The target was the C-glycoside deglycosidase beta subunit domain-containing protein from Thermofilaceae.

Target sequence: MAFLPRALLKRLYVKGSMKLEHGYLSFKLKNSLATASLNAPVKVKVDDAEVKPEEVVIVVSGRTLKSSEISEANPVEVPVGTEVEVRIPGSYAPGKHKVALEISVKGYGRGSFEVEDEAK

Starting minibinder sequence: NIFENPRLAGDPAWRKFIRIYRRFVRIADRYGFFEGRVPASQAEIALRLRDAYELFLFTARNYAAGRLSRRDLERLIRFFEEEVDRLQ

Structure prediction before any mutation:
Amino acid sequence: MAFLPRALLKRLYVKGSMKLEHGYLSFKLKNSLATASLNAPVKVKVDDAEVKPEEVVIVVSGRTLKSSEISEANPVEVPVGTEVEVRIPGSYAPGKHKVALEISVKGYGRGSFEVEDEAK
Amino acid sequence: NIFENPRLAGDPAWRKFIRIYRRFVRIADRYGFFEGRVPASQAEIALRLRDAYELFLFTARNYAAGRLSRRDLERLIRFFEEEVDRLQ
């Protein structure tokens, strides 16, 4: 059984990247370690509230897709040095928000982590 | 013992990884980490040791399986050097 260590995943979060945009909250991860292939939807919670995968938007390498579209048949490649932006629809207040992510990477398995950032 | 892999003994990147792992083991031993004896009053250090150990295991397993390249291992080695230095 493989799993992705929490310490590794937390390092990918781009500190200070949380922003309030037009109709959504966004934040970024940067793959600084090893090329990865996402093979299942990215599960997201904001302030402990689950967000439907079909509402989560992933922006990577010029592609924009819903998290629900990620699968074994439609994986998302994330080369080293690549930023991944996550967008969550809704009206969020400025200030601190907690985001929890669970990701699945081909060959490595699932992993999850949680961070808090200041949405501006 | 995943860290004693004869197939990798001649691999320079693996040898460097093992040297850093040995530094980690010496630090962890000072705290009694492998015997589960880190005091509750040192919960922060216990978490950092556990997180580092899990990452050492992840790295060793996936490099031995061929899922991590030599370049991947070299990037992780830099990360481990930083973590071990901070733990000292």
């Amino acid at each position: 059984m493989a799993f992705l260590p929490r310490a590794l995943l937390k390092r990918l979060y781009v500190k200070g990247s949380m922003k309030l945009e037009h109709g959504y909250l966004s934040f970024k991860l940067k793959n600084s370690l090893a090329t990865a292939s996402l093979n299942a939807p990215v599960k997201v919670k904001v302030d402990d509230a689950e967000v439907k995968p079909e509402e989560v938007v992933i922006v990577v390498s010029g592609r924009t897709l819903k998290s629900s579209e990620i699968s074994e048949a439609n994986p998302v490649e994330v080369p080293v040095g690549t930023e991944v932006e996550v967008r969550i629809p809704g009206s969020y207040a400025p200030g601190k928000h907690k985001v929890a992510l669970e990701i699945s990477v081909k060959g490595y398995g699932r992993g999850s982590f949680e961070v808090e950032d200041e949405a501006k | 013992n995943i860290f004693e892999n004869p197939r990798l003994a001649g691999d320079p990147a693996w040898r460097k990884f093992i040297r850093i792992y040995r530094r980690f083991v010496r630090i962890a031993d000072r705290y009694g980490f492998f015997e589960g004896r880190v005091p509750a009053s040192q919960a922060e250090i216990a978490l950092r040791l556990r997180d580092a150990y899990e990452l050492f295991l992840f790295t060793a397993r996936n490099y031995a399986a061929g899922r991590l390249s030599r370049r991947d291992l070299e990037r992780l080695i830099r990360f481990f050097e930083e973590e071990v230095d901070r733990l000292q």

All structures and outcomes described here were predicted computationally, and none was measured in an experiment.

## Design 1

With F79V, the binder ranked higher than the starting design and became the incumbent. Val79, in binder helix 4, lay against target Arg11 as phenylalanine had. Binder Leu76 additionally reached target Leu8, and binder Glu83 formed a salt bridge with target Arg11. The smaller side chain probably let its neighbours approach the target helix bearing these residues.

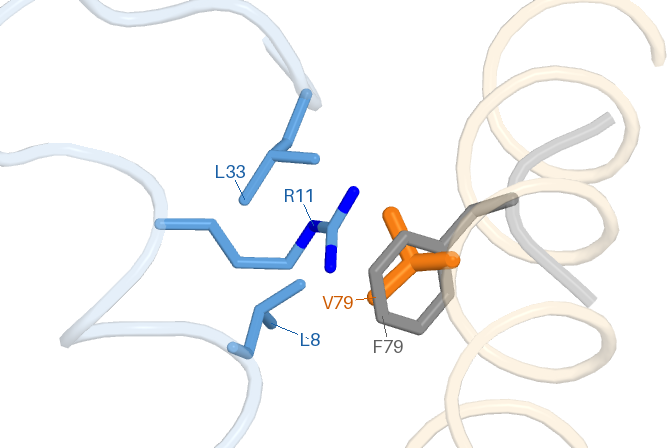
F79V near target Leu8, Arg11 and Leu33, with the old side chain in gray, the new one in orange and target residues in blue. Only one of the repeated predictions is pictured each time, with dashes for its possible hydrogen bonds; the text counts only contacts that most of the models share.

## Design 2

L55I+N62H+L76Q was predicted to be beneficial and was carried forward. In binder helix 3, Ile55 kept target Leu8 but exchanged Pro5 for Ala7, while binder Glu54 picked up Pro5. Binder His62 met target Tyr108, as asparagine had. Binder Gln76 retained target Leu8, but both it and binder Arg75 stopped packing against target Leu33. The gain could not be assigned to any one mutation.

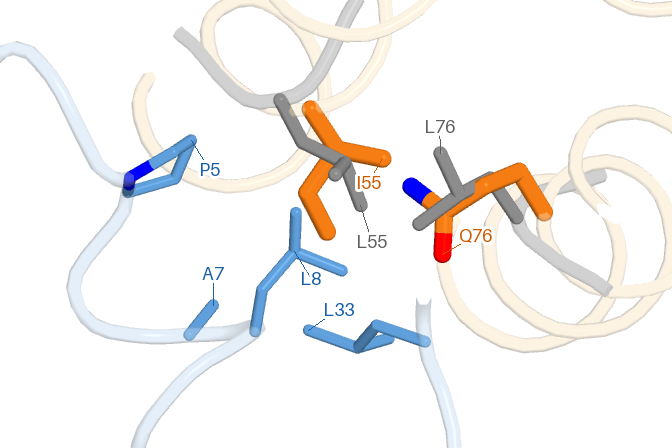
L55I and L76Q with target Pro5, Ala7, Leu8 and Leu33.

## Design 3

After P39A+R71A+Q76L, the modelled interface improved, giving a new incumbent. Binder positions 39 and 71 made no stable target contact before or after. Binder Leu76 kept the contact with target Leu8, which binder Val79 now also reached, and binder Arg75 again packed against target Leu33. Leucine plausibly suited this nonpolar patch better than glutamine, although the alanines may have contributed indirectly.

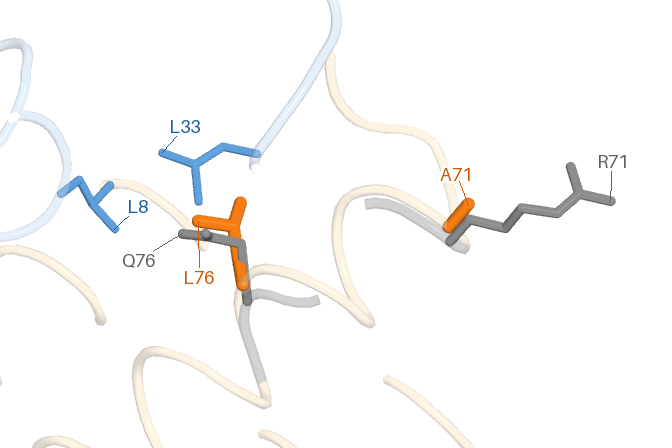
Q76L and R71A with target Leu8 and Leu33.

## Design 4

E83G ranked far lower than the incumbent. Glycine in binder helix 4 gave up the salt bridge to target Arg11, and binder Val79 lost target Leu8, although binder Ile55 gained target Pro5. The missing charge pair was a likely cause, perhaps compounded by glycine's tendency to destabilize helices.

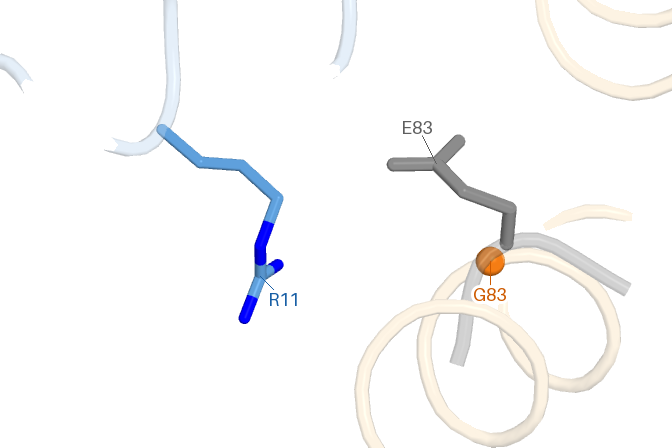
E83G with target Arg11.

## Design 5

For E54L+D72V+E82W, predicted affinity was much lower. Binder Trp82 only grazed target Arg11, where glutamate had formed a salt bridge, and binder Leu54 scarcely reached target Pro5. Binder Val72 stayed against target Ala34. Among other shifts, binder Arg67 lost its hydrogen bond to the backbone of target Gly107. Removing an acidic partner of Arg11 may have been costly, but that change was not isolated.

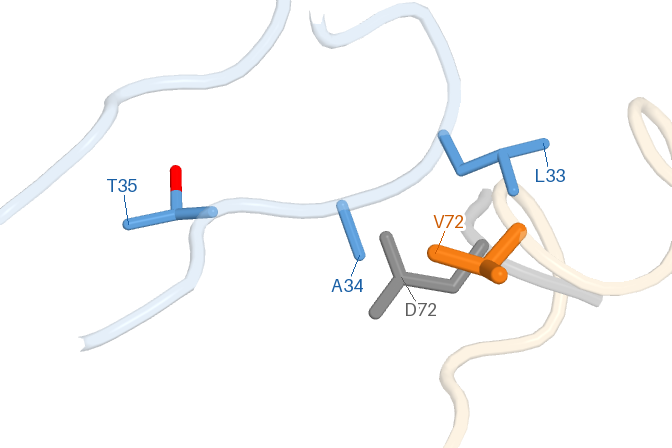
D72V with target Leu33, Ala34 and Thr35.

## Design 6

Y53Q+E54M+R75M was predicted to be strongly deleterious. Binder Arg75 had donated a hydrogen bond to the backbone of target Leu33 and rested against Leu33 and Val80. Methionine, whose side chain lacks such a donor, merely brushed target Ser32 and Leu33. Binder Met54 kept target Pro5, and binder position 53 stayed out of contact. Binder Arg67 also lost contacts with target Gly107 and Tyr108, suggesting a looser hold on the target's loops.

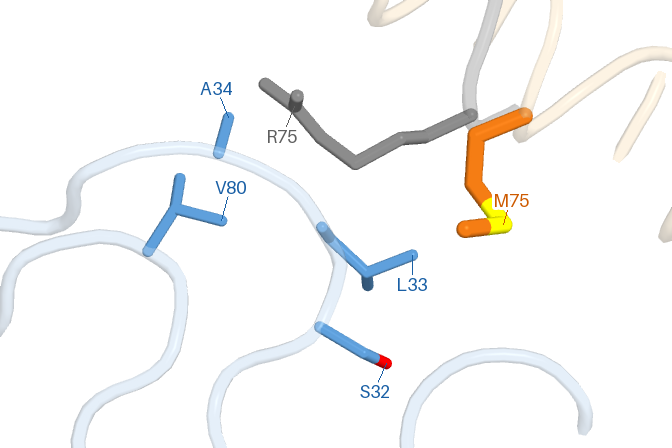
R75M with target Ser32, Leu33, Ala34 and Val80.

## Design 7

The design carrying L47Y+Y53E+L68I ranked much lower. Binder Tyr47 lost the contact that leucine had made with target Arg6, binder Ile68 preserved the one with target Tyr108, and binder position 53 still had no lasting partner. These modest contact changes did not explain so large a drop.

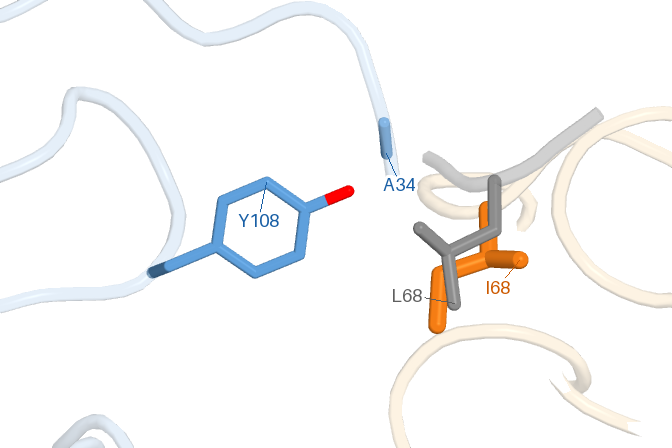
L68I with target Ala34 and Tyr108.

## Design 8

With E54W+I55K+E82H, the modelled interface deteriorated sharply, and the binder could not be placed reliably. In the incumbent, Glu54 had touched target Pro5, Ile55 had covered target Ala7 and Leu8, and Glu82 had paired with target Arg11. A lysine facing nonpolar residues and a lost salt bridge were both plausible liabilities.

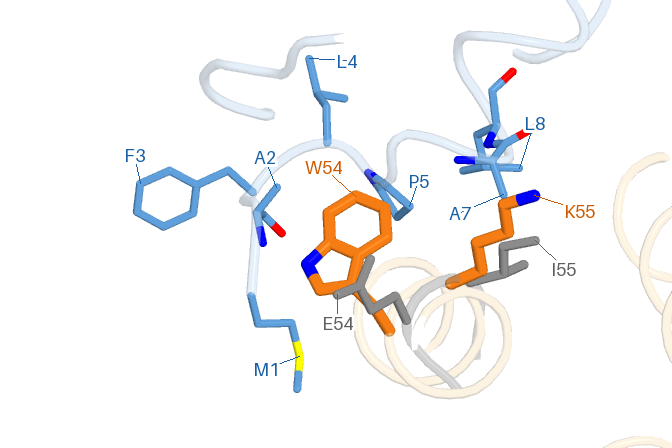
I55K and E54W, laid onto the incumbent's pose, with target residues including Pro5, Ala7 and Leu8.

## Design 9

L47W+H62L+D72V gave a much lower predicted affinity. Binder Leu62 and Val72 remained on target Tyr108 and Ala34, respectively, while binder Trp47 made only glancing contact with target Arg6. Binder Glu54 lost target Pro5, and binder Arg67 lost its packing against target Gly107 and its backbone hydrogen bond to Tyr108. The penalty may therefore have arisen partly beyond the mutated sites.

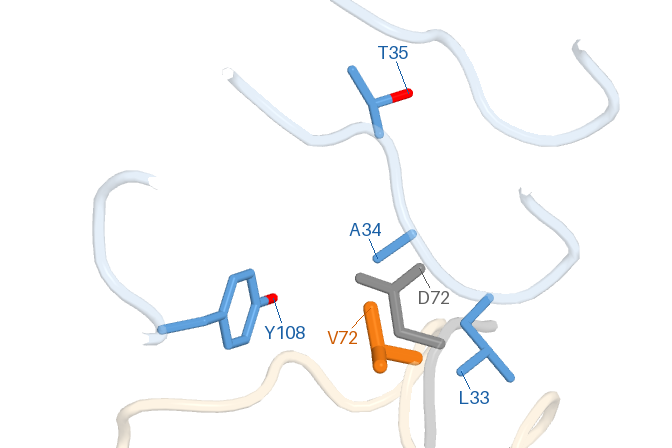
D72V with target Leu33, Ala34, Thr35 and Tyr108.

## Design 10

D51W+F58W+H62L ranked far below the incumbent and yielded no dependable binding geometry. Binder Asp51 had formed a salt bridge with target Arg6, binder Phe58 had nestled among target Leu4, Pro5, Leu8 and Tyr108, and binder His62 had flanked that tyrosine. The tryptophans removed a charge and may have crowded this face of helix 3.

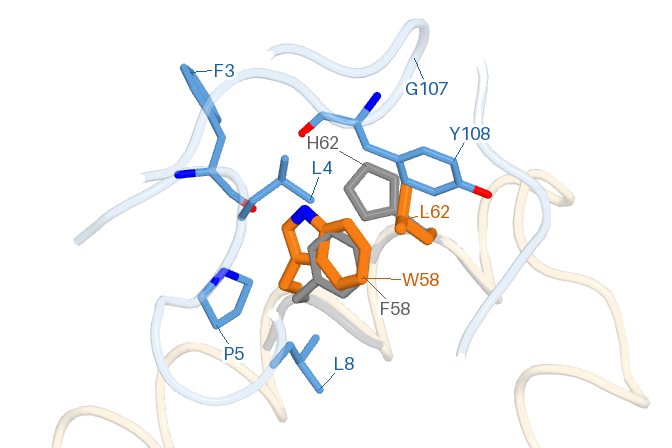
F58W and H62L, laid onto the incumbent's pose, with target residues including Leu4, Pro5, Leu8 and Tyr108.

## Design 11

F58Y+D72I+L76Y was predicted to be highly deleterious, leaving the arrangement of the complex uncertain. Binder Phe58 and Leu76 had shared target Leu8, and binder Asp72 had lain against target Ala34. Tyrosines would add bulk and hydroxyl groups around a largely nonpolar patch, a possible mismatch that could not be separated from the change at binder position 72.

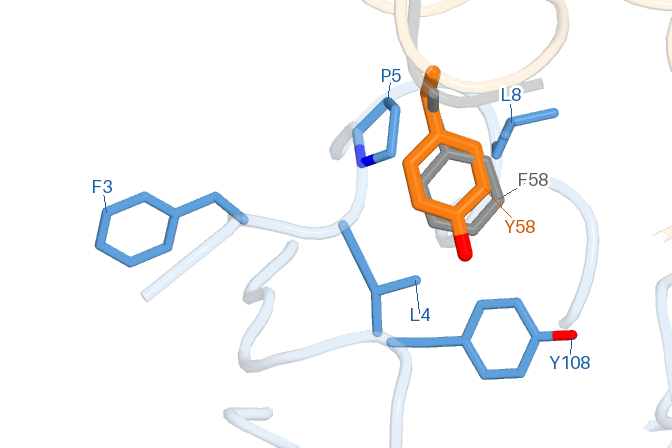
F58Y with target Phe3, Leu4, Pro5, Leu8 and Tyr108.

## Design 12

After D51E+E54R+F58L, predicted affinity was far lower, and the new contacts could not be assigned with confidence. In binder helix 3, the mutations lengthened the acid facing target Arg6, reversed the charge beside target Pro5 and removed the ring spanning target Leu4, Pro5, Leu8 and Tyr108. Any of these could have disturbed the fit.

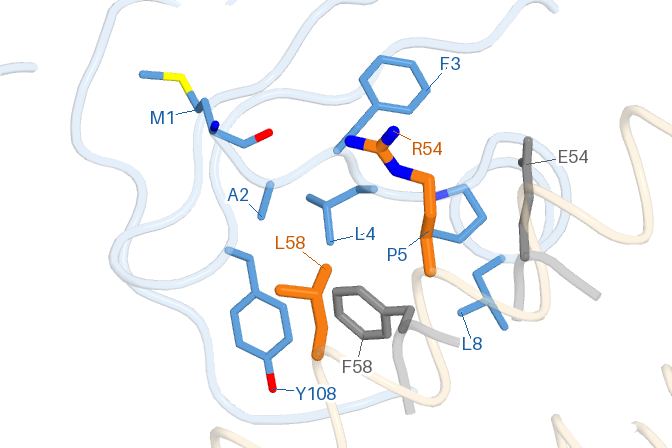
F58L and E54R with target residues including Leu4, Pro5, Leu8 and Tyr108.

## Design 13

E74R+R75A+V79F ranked much lower, with no trustworthy placement of the binder. Binder Glu74 had made no persistent target contact. Ala75 lacked the side chain that had engaged target Leu33 and Val80, and Phe79 restored bulk to the binder beside target Leu8 and Arg11. The latter two mutations seemed the likelier causes.

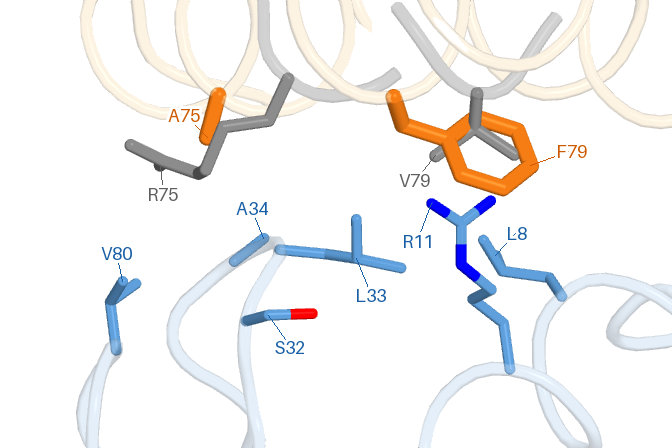
R75A and V79F with target residues including Leu8, Arg11, Leu33 and Val80.

## Design 14

With R67L+D72S+V79Y, the modelled interface deteriorated markedly. In the binder loop, Leu67 kept the backbone hydrogen bond to target Tyr108 but lost arginine's other contacts with Gly107 and Tyr108. Binder Ser72 traded target Ala34 for a hydrogen bond to the Leu33 backbone. Binder Tyr79 retained target Arg11, but both it and binder Leu76 lost target Leu8, consistent with a ring at position 79 obstructing close packing.

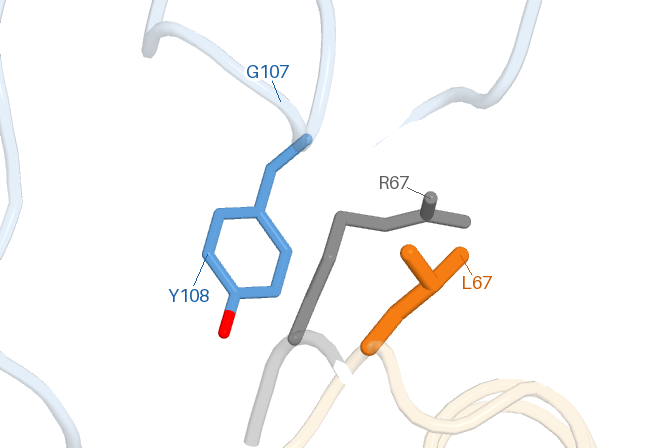
R67L with target Gly107 and Tyr108.

## Design 15

L47D was predicted to be roughly neutral, and the incumbent was retained. Leu47, in binder helix 3, had leaned on target Arg6, whereas aspartate hardly touched it and formed no salt bridge despite its opposite charge. The leucine contact thus appeared dispensable.

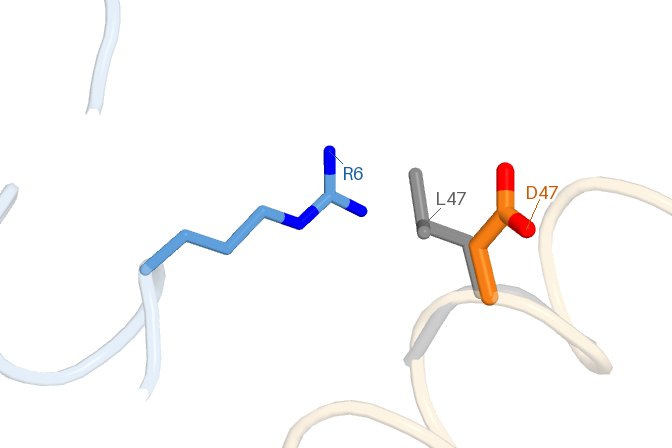
L47D with target Arg6.

## Design 16

The reversion V79F ranked far lower on its own. Binder Phe79 kept target Arg11 but lost Leu8, and binder Leu76 shifted from target Leu8 to Leu33. Contacts along binder helix 3 also rearranged. As in design 1, compact valine appeared to let helix 4 settle against target Leu8.

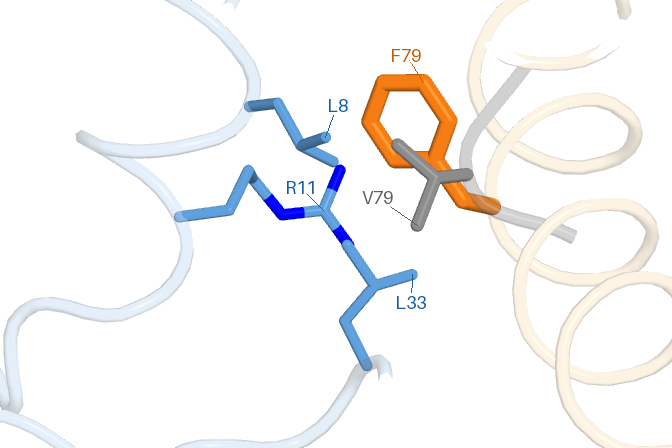
V79F with target Leu8, Arg11 and Leu33.

## Design 17

For D51H, predicted affinity was much lower. Binder His51 still touched target Ala7, but the salt bridge to target Arg6 was gone. Binder Leu47, Glu54 and Val79 also lost target Arg6, Pro5 and Leu8, respectively, suggesting that the aspartate had helped to position the wider interface.

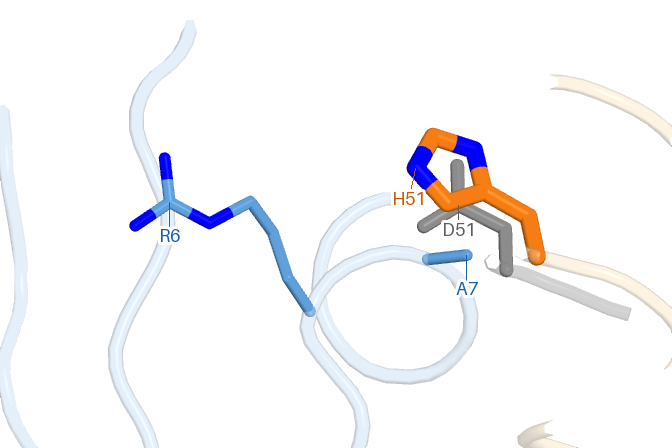
D51H with target Arg6 and Ala7.

## Final design and target preferences

Design 3 was the best overall, ranking far higher than the start with a confidently predicted interface. It carried P39A+L55I+N62H+R71A+F79V, binder position 76 having returned to leucine.

Final sequence: NIFENPRLAGDPAWRKFIRIYRRFVRIADRYGFFEGRVAASQAEIALRLRDAYEIFLFTARHYAAGRLSRADLERLIRVFEEEVDRLQ

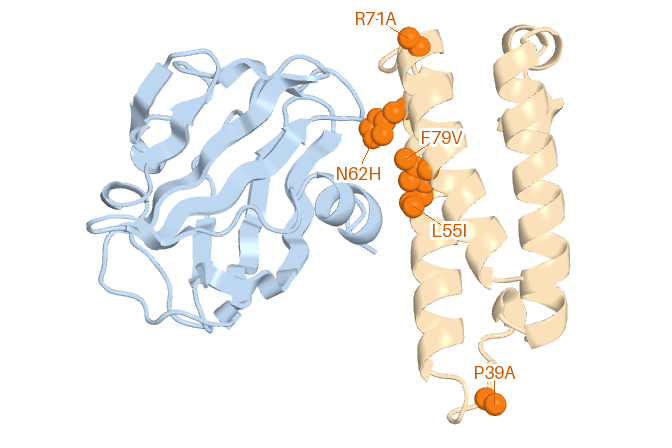
The final complex, with the target in pale blue, the binder in pale orange and side chains that differ from the start as orange spheres.

The predictions favored a nonpolar centre around target Leu8, formed by binder Ile55, Phe58, Leu76 and Val79, bordered by acids: binder Asp51 for target Arg6, and binder Glu82 and Glu83 for target Arg11. Single mutations gave the clearest support for acids at 51 and 83 and a small nonpolar residue at 79. Combined mutations suggested, less directly, keeping binder Phe58 and His62 beside target Tyr108, and binder Arg67 and Arg75 as hydrogen bond donors to the target's loop backbones.

Binder position 47 tolerated aspartate. The predictions disfavored an aromatic ring at 79, removal of the salt-bridging acids and, more tentatively, added bulk or charge in the nonpolar centre.